# Fitting a nanobody to a DUF721 protein

How do you grip a surface that is oily and charged at once? Our target, a bacterial DUF721 domain-containing protein, presents helices where leucine and valine sit among acidic and basic side chains, next to a serine-rich loop. Covering hydrocarbon is generally favorable, but any polar group that loses its water along the way needs a new partner.

Target sequence: MDGFTLLKDLLPKAANAYGMQREVRAALVRDRARQSVRDIWGGDASEITPLYFKDGILTVEVGSSAWGREVFLNKERLIKLIEEDSSLSGVIKTVKTKLVG

Starting nanobody, 121 residues: QVQLVESGGGMVQPGGSLRLSCAASGFAISKSLMSWVRRAPGKGPEWVSVINGSGSLTSYADSVEGRFTISRDNAKNTLYLQMNSLKPEDTALYYCARLVFREDDLLEIYWGQGTQVTVSS

Computed backbone of the complex, before any changes:
């Protein structure tokens, strides 16, 4: 019997384990997003701040409407970089921008 | 093939220390969300610790925080759990796990076979 047959028997059933799962996913997406923003925009990465991830939507705060356009134009590249983490597959549906303030 | 092989378990007195190792193959732990889970006799599994690929996100169960440290060596593709100030209630089978989040809230978990830790006088 291989380990894959036993996986369901080992899954945590406690409420904190299920809550932790969703919170860890959101934190992982935000952490990857910060790294990916630095990879794309370098020194200007401070203009683009990941805020939260919910329902497949990553929301980033931008310092200006021009930076909002920049994020929009690079949305597919950003998602691809974030999901190079092998622990994320198909979880990000889109990126939305929010103007600072 | 994803494989996880735990080692480093054993018998230790209360107050002692052990370091568990988990040798990974078939994927890079440097790009993966990894976890330790334990199962005490007669109890269900308990989430012990988690670490992301960069090491920037770590978390611990309240019962082990301050005593256990999760870490990894990317060059050896190996995950570690340093366990200090061990207590009898830490007695359990310890599993290394790789976590993969998928669409539709699906979580895939890849487990090793486990390594036994026994804390008793």
């Amino acid at each position: 019997m291989d380990g894959f047959t036993l996986l369901k028997d080992l899954l945590p059933k406690a409420a904190n384990a299920y809550g932790m799962q969703r919170e860890v996913r959101a934190a992982l997406v935000r952490d990857r997003a910060r790294q990916s923003v630095r990879d794309i925009w370098g020194g200007d990465a401070s203009e683009i701040t990941p805020l939260y991830f919910k329902d497949g939507i990553l929301t980033v705060e931008v310092g200006s409407s021009a930076w909002g356009r920049e994020v929009f134009l690079n949305k597919e590249r950003l998602i691809k970089l974030i999901e190079e983490d092998s622990s994320l597959s198909g979880v990000i549906k889109t990126v939305k921008t929010k103007l600072v303030g | 093939q994803v494989q996880l092989v735990e080692s480093g378990g054993g018998m230790v007195q209360p107050g002692g220390s052990l370091r568990l190792s988990c040798a990974a193959s078939g994927f890079a732990i440097s790009k993966s969300l990894m976890s330790w889970v334990r199962r005490a006799p007669g109890k269900g599994p308990e989430w012990v610790s988690v670490i992301n690929g960069s090491g920037s996100l770590t978390s611990y169960a309240d019962s082990v925080e301050g005593r256990f440290t999760i870490s990894r060596d990317n060059a050896k593709n190996t995950l570690y759990l340093q366990m200090n100030s061990l207590k009898p209630e830490d007695t359990a089978l310890y599993y290394c796990a790789r976590l993969v989040f998928r669409e539709d809230d699906l979580l895939e978990i890849y487990w090793g076979q486990g390594t036994q830790v026994t804390v008793s006088s």

Every structure and outcome here is a computed prediction, not an experimental measurement. Residues are numbered sequentially along each chain, not by an antibody scheme.

Substitutions are always in the binder, within its binding loops CDR1, CDR2 and CDR3. A script makes each variant from the working design, meaning the best one so far. We begin with a nanobody that has no reliable placement on the target.

## 1. L33A

L33 sits in CDR1, with no dependable contacts to go on. Would trimming it to alanine strengthen the predicted grip?

Result: No, the modelled grip weakens, and the starting design stays. The variant cannot be placed reliably either, so contacts offer no explanation.

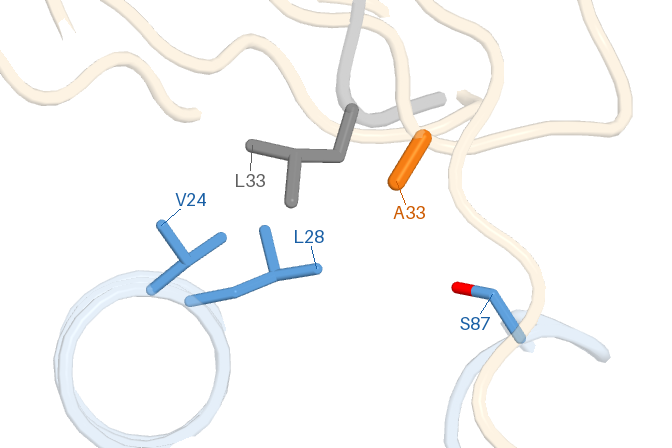
L33A with target V24, L28 and S87, showing the old side chain in gray, the new one in orange and target residues in blue. Each close-up shows one of several predicted models, with close polar atoms joined by dashes; the text goes by what most predictions agree on, which may be fewer bonds.

## 2. S59R

S59 is a small polar residue in CDR2, also without known partners. Would a long, positively charged arginine make the binder better?

Result: Probably, yes, and by a large predicted margin. S59R enters the working design. The nanobody now has a credible placement, although R59 only grazes target M20, V24 and A27, too little to explain such a gain.

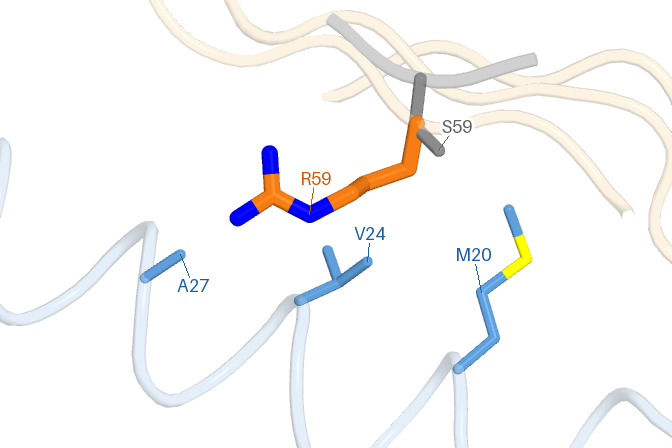
S59R with target M20, V24 and A27.

## 3. N52I and L99V

N52 in CDR2 hydrogen-bonds to target D31, and L99 in CDR3 makes a backbone hydrogen bond to target S87. True or false: the N52I, L99V variant would outperform the working design?

Result: True, it is predicted to bind better, and both substitutions carry forward. I52 rests against target A27 and L28, while V99 keeps the backbone bond. The binder shifts, losing its K31 and S32 hydrogen bonds to target S86 and its L57 contact with target L28. Binder K31 now leans on target S86 and R32, despite the latter's like charge.

Covering a hydrophobic patch on the helix may outweigh those costs, but neither substitution is tested alone.

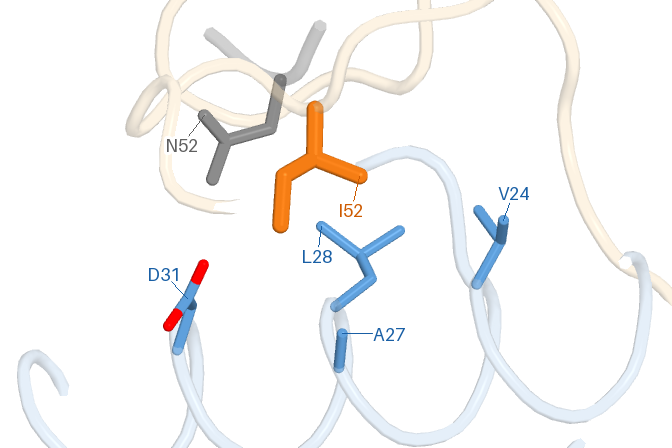
N52I with target V24, A27, L28 and D31.

## 4. R59K, D105I and L107W

Binder R59 now forms a salt bridge with target E23. In CDR3, D105 forms another with target R25, and L107 lies against target L7 and Q21. Is the combination of R59K, D105I and L107W positive, negative or null for predicted affinity?

Result: Negative, most likely, so the working design stands. K59 keeps its bridge and touches target M20, but I105 has no lasting partner and W107 retains only target Q21. The lost charge pair and hydrophobic contact are plausible costs.

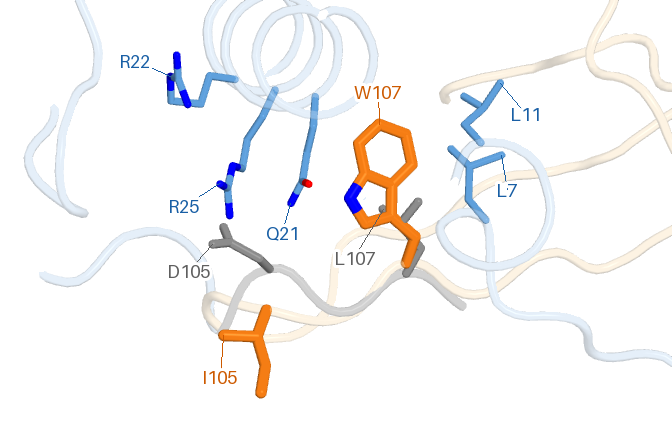
L107W and D105I with target L7, L11, Q21, R22 and R25.

## 5. L33Q

In the working design, L33 nestles against target V24 and makes a backbone hydrogen bond to target S87. Would polar glutamine tighten the modelled grip?

Result: No, predicted binding is far weaker, with no trustworthy placement, so leucine stays. An amide is probably a poor neighbor for valine, whose side chain offers no hydrogen bond to replace those made with water.

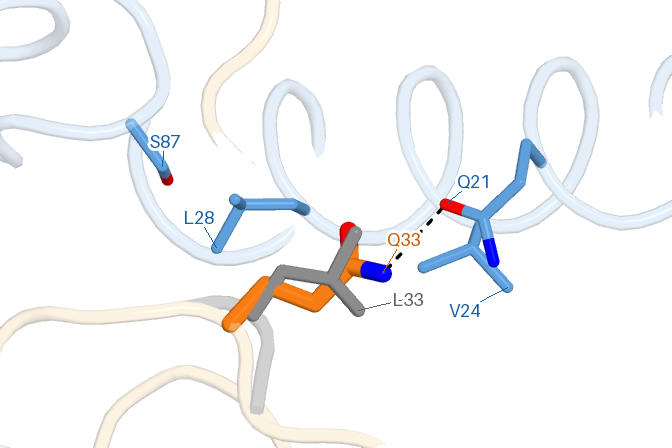
L33Q with target Q21, V24, L28 and S87.

## 6. F101V, R102H and I109V

All three positions lie in CDR3. F101 contacts target Q21, V24, R25, L28 and L88, and its backbone pairs with those of target S87 and S89. R102 touches and hydrogen-bonds to target S89, while I109 meets target L7 and pairs backbones with target T5. Would these three smaller side chains make the binder better?

Result: Probably not; it looks far worse in the prediction and is dropped. No clear binding arrangement survives. Removing the well-surrounded phenyl ring is a natural suspect, though the other substitutions may contribute.

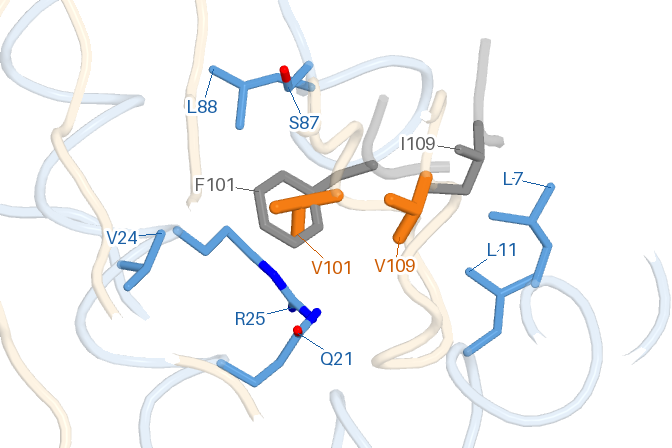
F101V and I109V with target residues including L7, V24, R25 and L88.

## 7. S54H

S54 in CDR2 hydrogen-bonds to target D31. Histidine can also donate a hydrogen bond. True or false: S54H would beat the working design?

Result: False, it is predicted to fall far short, and serine stays. The binder's position becomes uncertain. A compact hydroxyl may reach the aspartate at a spacing that a ring cannot match.

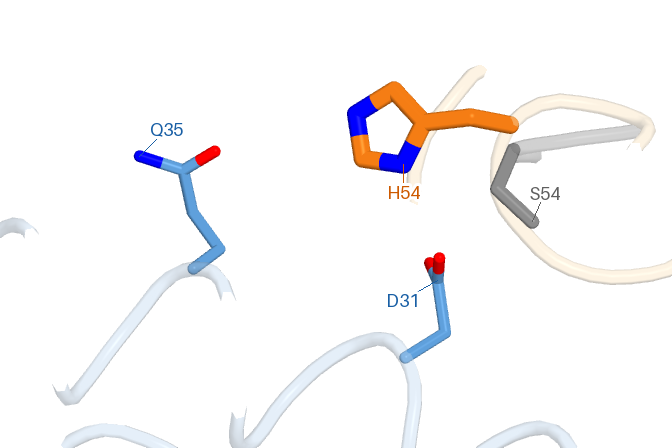
S54H with target D31 and Q35.

## 8. V99Y and V100L

Both CDR3 valines meet target S87, V99 through a backbone hydrogen bond and V100 by close contact. How would you rate tyrosine and leucine in their places for predicted affinity: positive, negative or null?

Result: Strongly negative, most likely, and both valines remain. No dependable complex emerges. Extra bulk may prevent this stretch from lying close to the target loop, but the two effects cannot be separated.

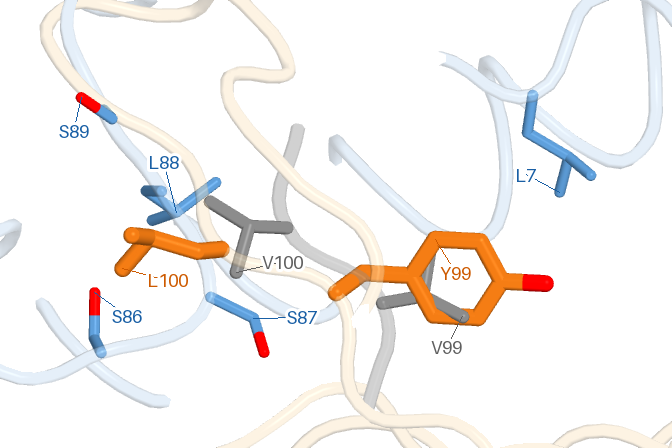
V100L and V99Y, overlaid on the earlier design's pose, with target L7 and S86 through S89.

## 9. I52Q

I52 in CDR2 covers target A27 and L28. Would glutamine strengthen the binder's predicted hold?

Result: No, the computed hold is much weaker and the placement unreliable, so isoleucine stays. Both amides seen here, asparagine and glutamine, belong to poorer designs, suggesting that this patch prefers a nonpolar partner.

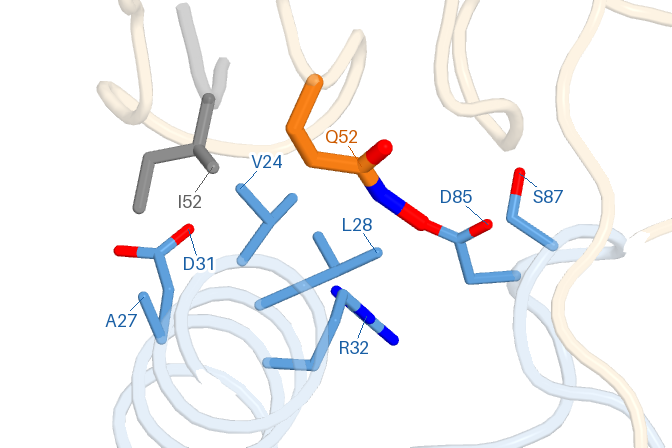
I52Q with target residues including V24, A27, L28 and D31.

## 10. V100I

V100 in CDR3 sits against target S87. Would isoleucine, just one carbon larger, improve the binder?

Result: Probably not; predicted binding is worse, and valine is retained. I100 still meets target S87, but the binder moves. Its L107 loses target L7, its I109 gains target L11, and its Y110 trades target F4 for L6. Even a little added volume seems to rearrange contacts further along CDR3.

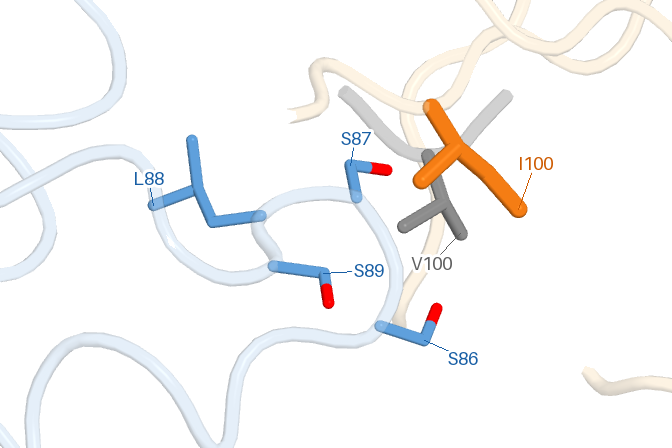
V100I with target S86, S87, L88 and S89.

## 11. S56Q, R98I and F101Y

S56 in CDR2 hydrogen-bonds to target D31. In CDR3, R98 bonds to the backbone of target S86, and F101 lies between the target's helix and loop. True or false: S56Q, R98I and F101Y together would outperform the working design?

Result: False, the variant is expected to underperform badly and is set aside. It has no well-defined placement. Isoleucine cannot replace a side-chain hydrogen bond, glutamine may overreach, and tyrosine brings a hydroxyl into largely oily surroundings. Any of these could matter.

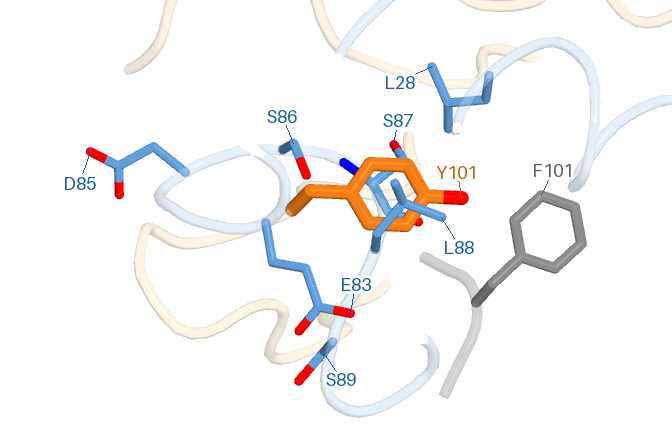
F101Y, overlaid on the earlier design's pose, with target residues including L28, S87, L88 and S89.

## 12. A28T, I29L and E103K

A28 and I29 in CDR1 have no persistent target contacts, while E103 in CDR3 pairs its backbone with that of target S89. Are A28T, I29L and the charge reversal E103K jointly positive, negative or null for predicted affinity?

Result: Positive, most likely, and all three join the working design. T28 gains a hydrogen bond to target D85, while L29 still lacks a partner. K103 loses the backbone pairing and only brushes target S89, G90 and V91, and binder Y110 leaves target F4. The new hydroxyl-to-carboxylate bond may help, but the gain belongs to the set.

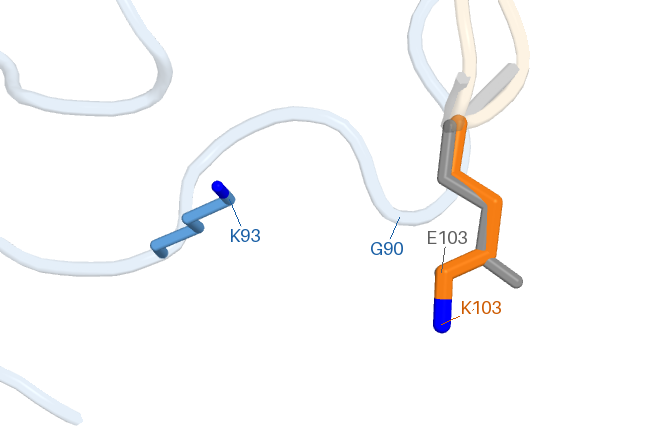
E103K with target G90 and K93.

## 13. R98S

R98 reaches from CDR3 to hydrogen-bond with the backbone of target S86. Would serine strengthen the modelled grip?

Result: No, predicted binding weakens greatly, and arginine stays. The variant finds no convincing fit. Serine can donate a hydrogen bond but is probably too short to make this one, a reading that also fits the earlier variant containing R98I.

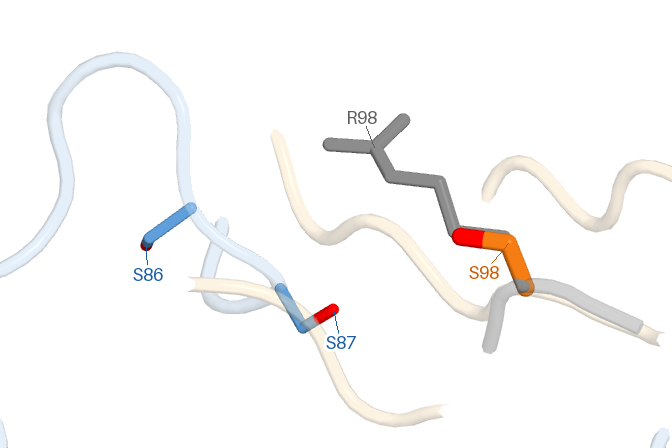
R98S, overlaid on the earlier design's pose, with target S86 and S87.

## 14. L33T, L57Y and I109Y

L33 contacts target V24 and S87, and L57 in CDR2 skims target V24 and A27. I109 lies against target T5, L6, L7 and L10. Would a threonine and two tyrosines make the binder better?

Result: Probably not; it looks worse in the model, and none is kept. T33 holds the backbone bond to target S87 but loses V24. Y57 settles onto target V24 and A27, and Y109 onto target L10 and L11.

As the binder shifts, its V2, V50 and E108 pick up target F4, V24 and L6, respectively. However, its R98 loses the bond to target S86, D105 a backbone bond to target Q21, and L107 its contact with target L7. The new packing apparently does not repay those losses.

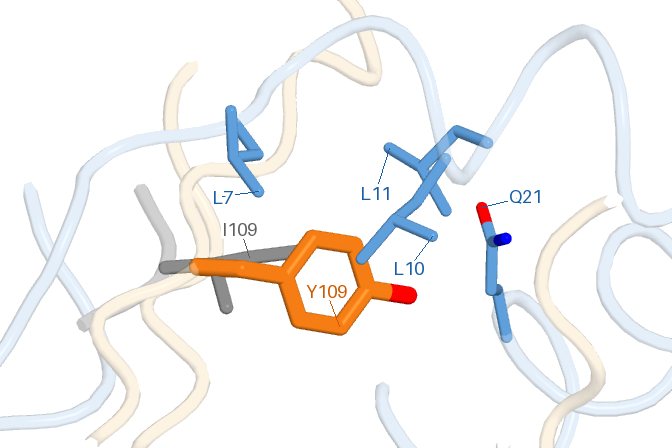
I109Y, with the old binder overlaid on the new pose, beside target L7, L10, L11 and Q21.

## 15. R59S

R59 in CDR2 pairs with the negative charge of target E23. True or false: restoring the original serine would outperform the working design?

Result: False, it is predicted to underperform, so arginine remains. S59 makes no lasting contact, although binder S54 gains a backbone hydrogen bond to target D31. Losing the salt bridge is the likely cost.

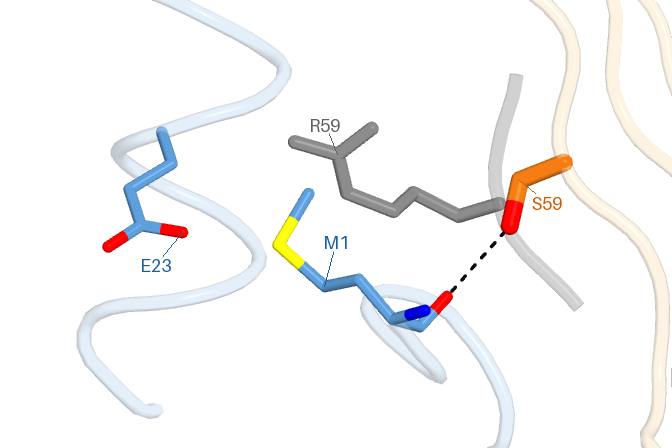
R59S with target M1 and E23.

## 16. S54K

Binder S54 still hydrogen-bonds to target D31, and lysine would offer that aspartate an opposite charge. Is S54K positive, negative or null for predicted affinity?

Result: Strongly negative, most likely, and serine stays. As with histidine, the complex is no longer reliably defined. Both replacements are much larger than serine, so fit probably matters more here than complementary charge.

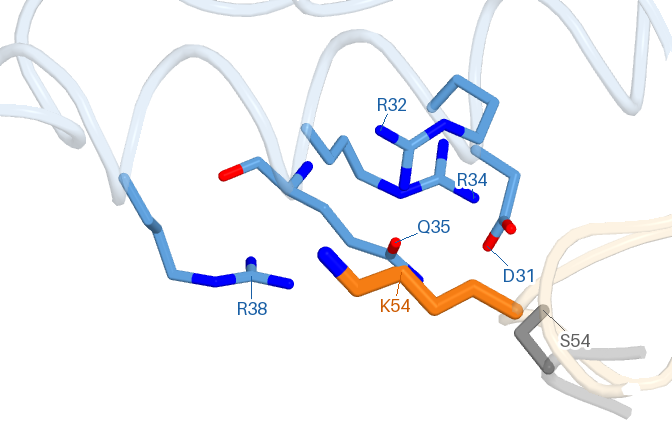
S54K, overlaid on the earlier design's pose, with target D31, R32, R34, Q35 and R38.

## 17. F101T and D105Y

In CDR3, F101 touches target Q21, V24, R25, L28 and L88. D105 has a salt bridge to target R25 and a backbone bond to target Q21. Would F101T with D105Y strengthen the predicted grip?

Result: No, modelled binding is far weaker, and neither carries forward. T101 preserves the backbone pairing with target S87 and S89 but loses target Q21, V24 and L28. Y105 lies against target Y18, R22 and R25, hydrogen-bonding to both arginines. Those additions seem unable to replace the phenyl ring's packing and the salt bridge together.

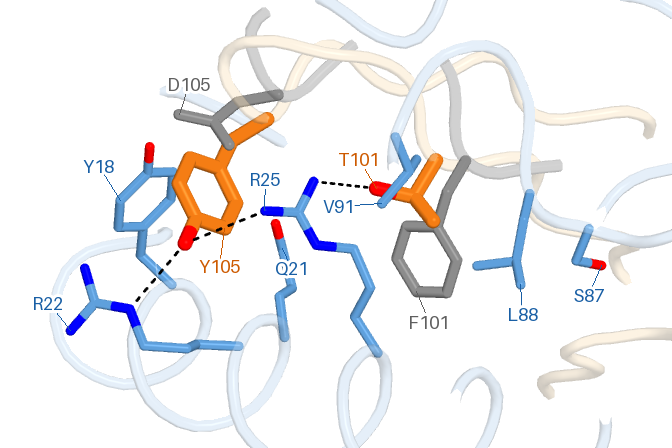
F101T and D105Y with target residues including Y18, Q21, R22, R25 and L88.

## 18. F27N and L33Y

In CDR1, F27 only grazes target D85, while L33 has its contact with target V24 and backbone bond to target S87. Would F27N with L33Y improve the binder?

Result: Probably not; the prediction is far worse, with no secure placement, and the working design stands. Tyrosine may be too bulky here. F27N clouds that reading, but every variant replacing L33 has fared worse.

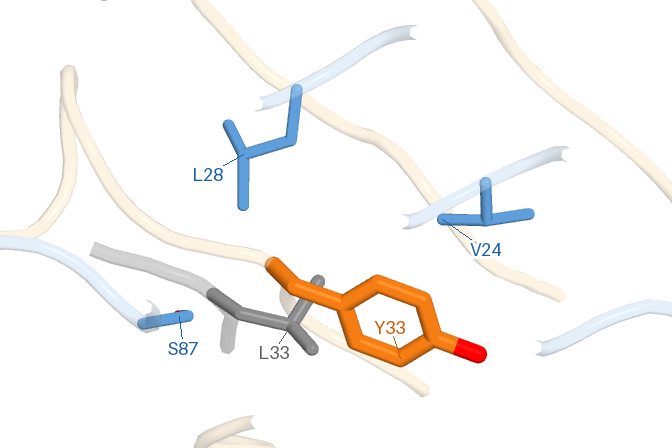
L33Y with target V24, L28 and S87.

## 19. F27D, S32A and K103V

These residues make only glancing contacts: F27 and S32 in CDR1 with target D85 and S87, respectively, and K103 in CDR3 with target S89, G90 and V91. True or false: F27D, S32A and K103V would beat the working design?

Result: False, predicted binding is far worse, and the variant is dropped. V103 rests on target G90, A32 still skims target S87, and D27 has no stable partner. The binder shifts, breaking its T28 bond to target D85, along with its K31 contact with target S86 and backbone pairing with S87. Repulsion between binder D27 and target D85 is one possible cause, though it is not isolated.

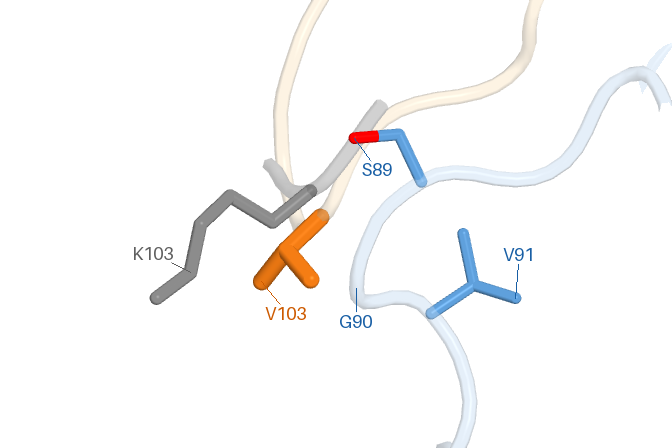
K103V with target S89, G90 and V91.

## What this target wants

The best design overall is variant 12, carrying A28T, I29L, N52I, S59R, L99V and E103K. It is predicted to bind far better than the start, with a confidently modelled interface.

Final sequence: QVQLVESGGGMVQPGGSLRLSCAASGFTLSKSLMSWVRRAPGKGPEWVSVIIGSGSLTRYADSVEGRFTISRDNAKNTLYLQMNSLKPEDTALYYCARVVFRKDDLLEIYWGQGTQVTVSS

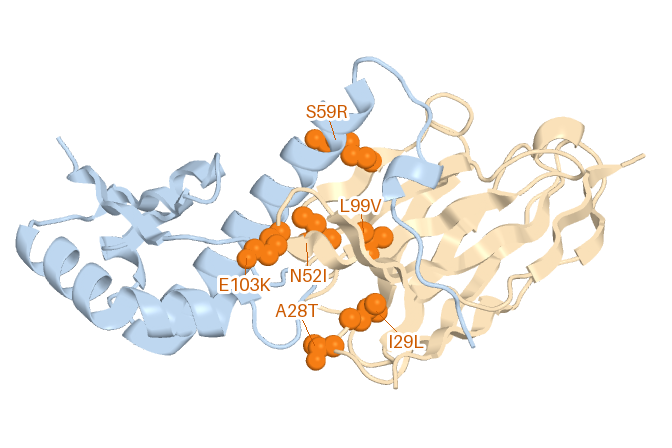
The whole final complex, with the target in pale blue, the binder in pale orange and side chains that differ from the start as orange spheres.

The predictions favor a hydrophobic center of well-matched shapes. Binder L33, I52 and F101 cover the helical patch formed by target V24, A27 and L28, with the phenyl ring also reaching target L88. Binder L107 and I109 extend the nonpolar contact to target L7 and its neighbors, and framework W47 covers target M20.

Around that center, they favor polar groups with the right reach. Short hydroxyl side chains at binder positions 54 and 56 meet target D31, and another at 28 meets target D85. Binder R59 and D105 supply opposite charges for target E23 and R25. The target's S86 to S89 loop is held by the binder's long R98 and by backbone bonds from its K31, L33, V99 and F101, with compact valines preferred at 99 and 100.

The predictions discourage polar replacements at binder positions 33 and 52, extra bulk at 54 and 100, and serine in place of the arginines at 59 and 98. F101 also looks worth preserving, although it is only ever changed alongside other residues. Above all, weigh each new contact against the ones it displaces.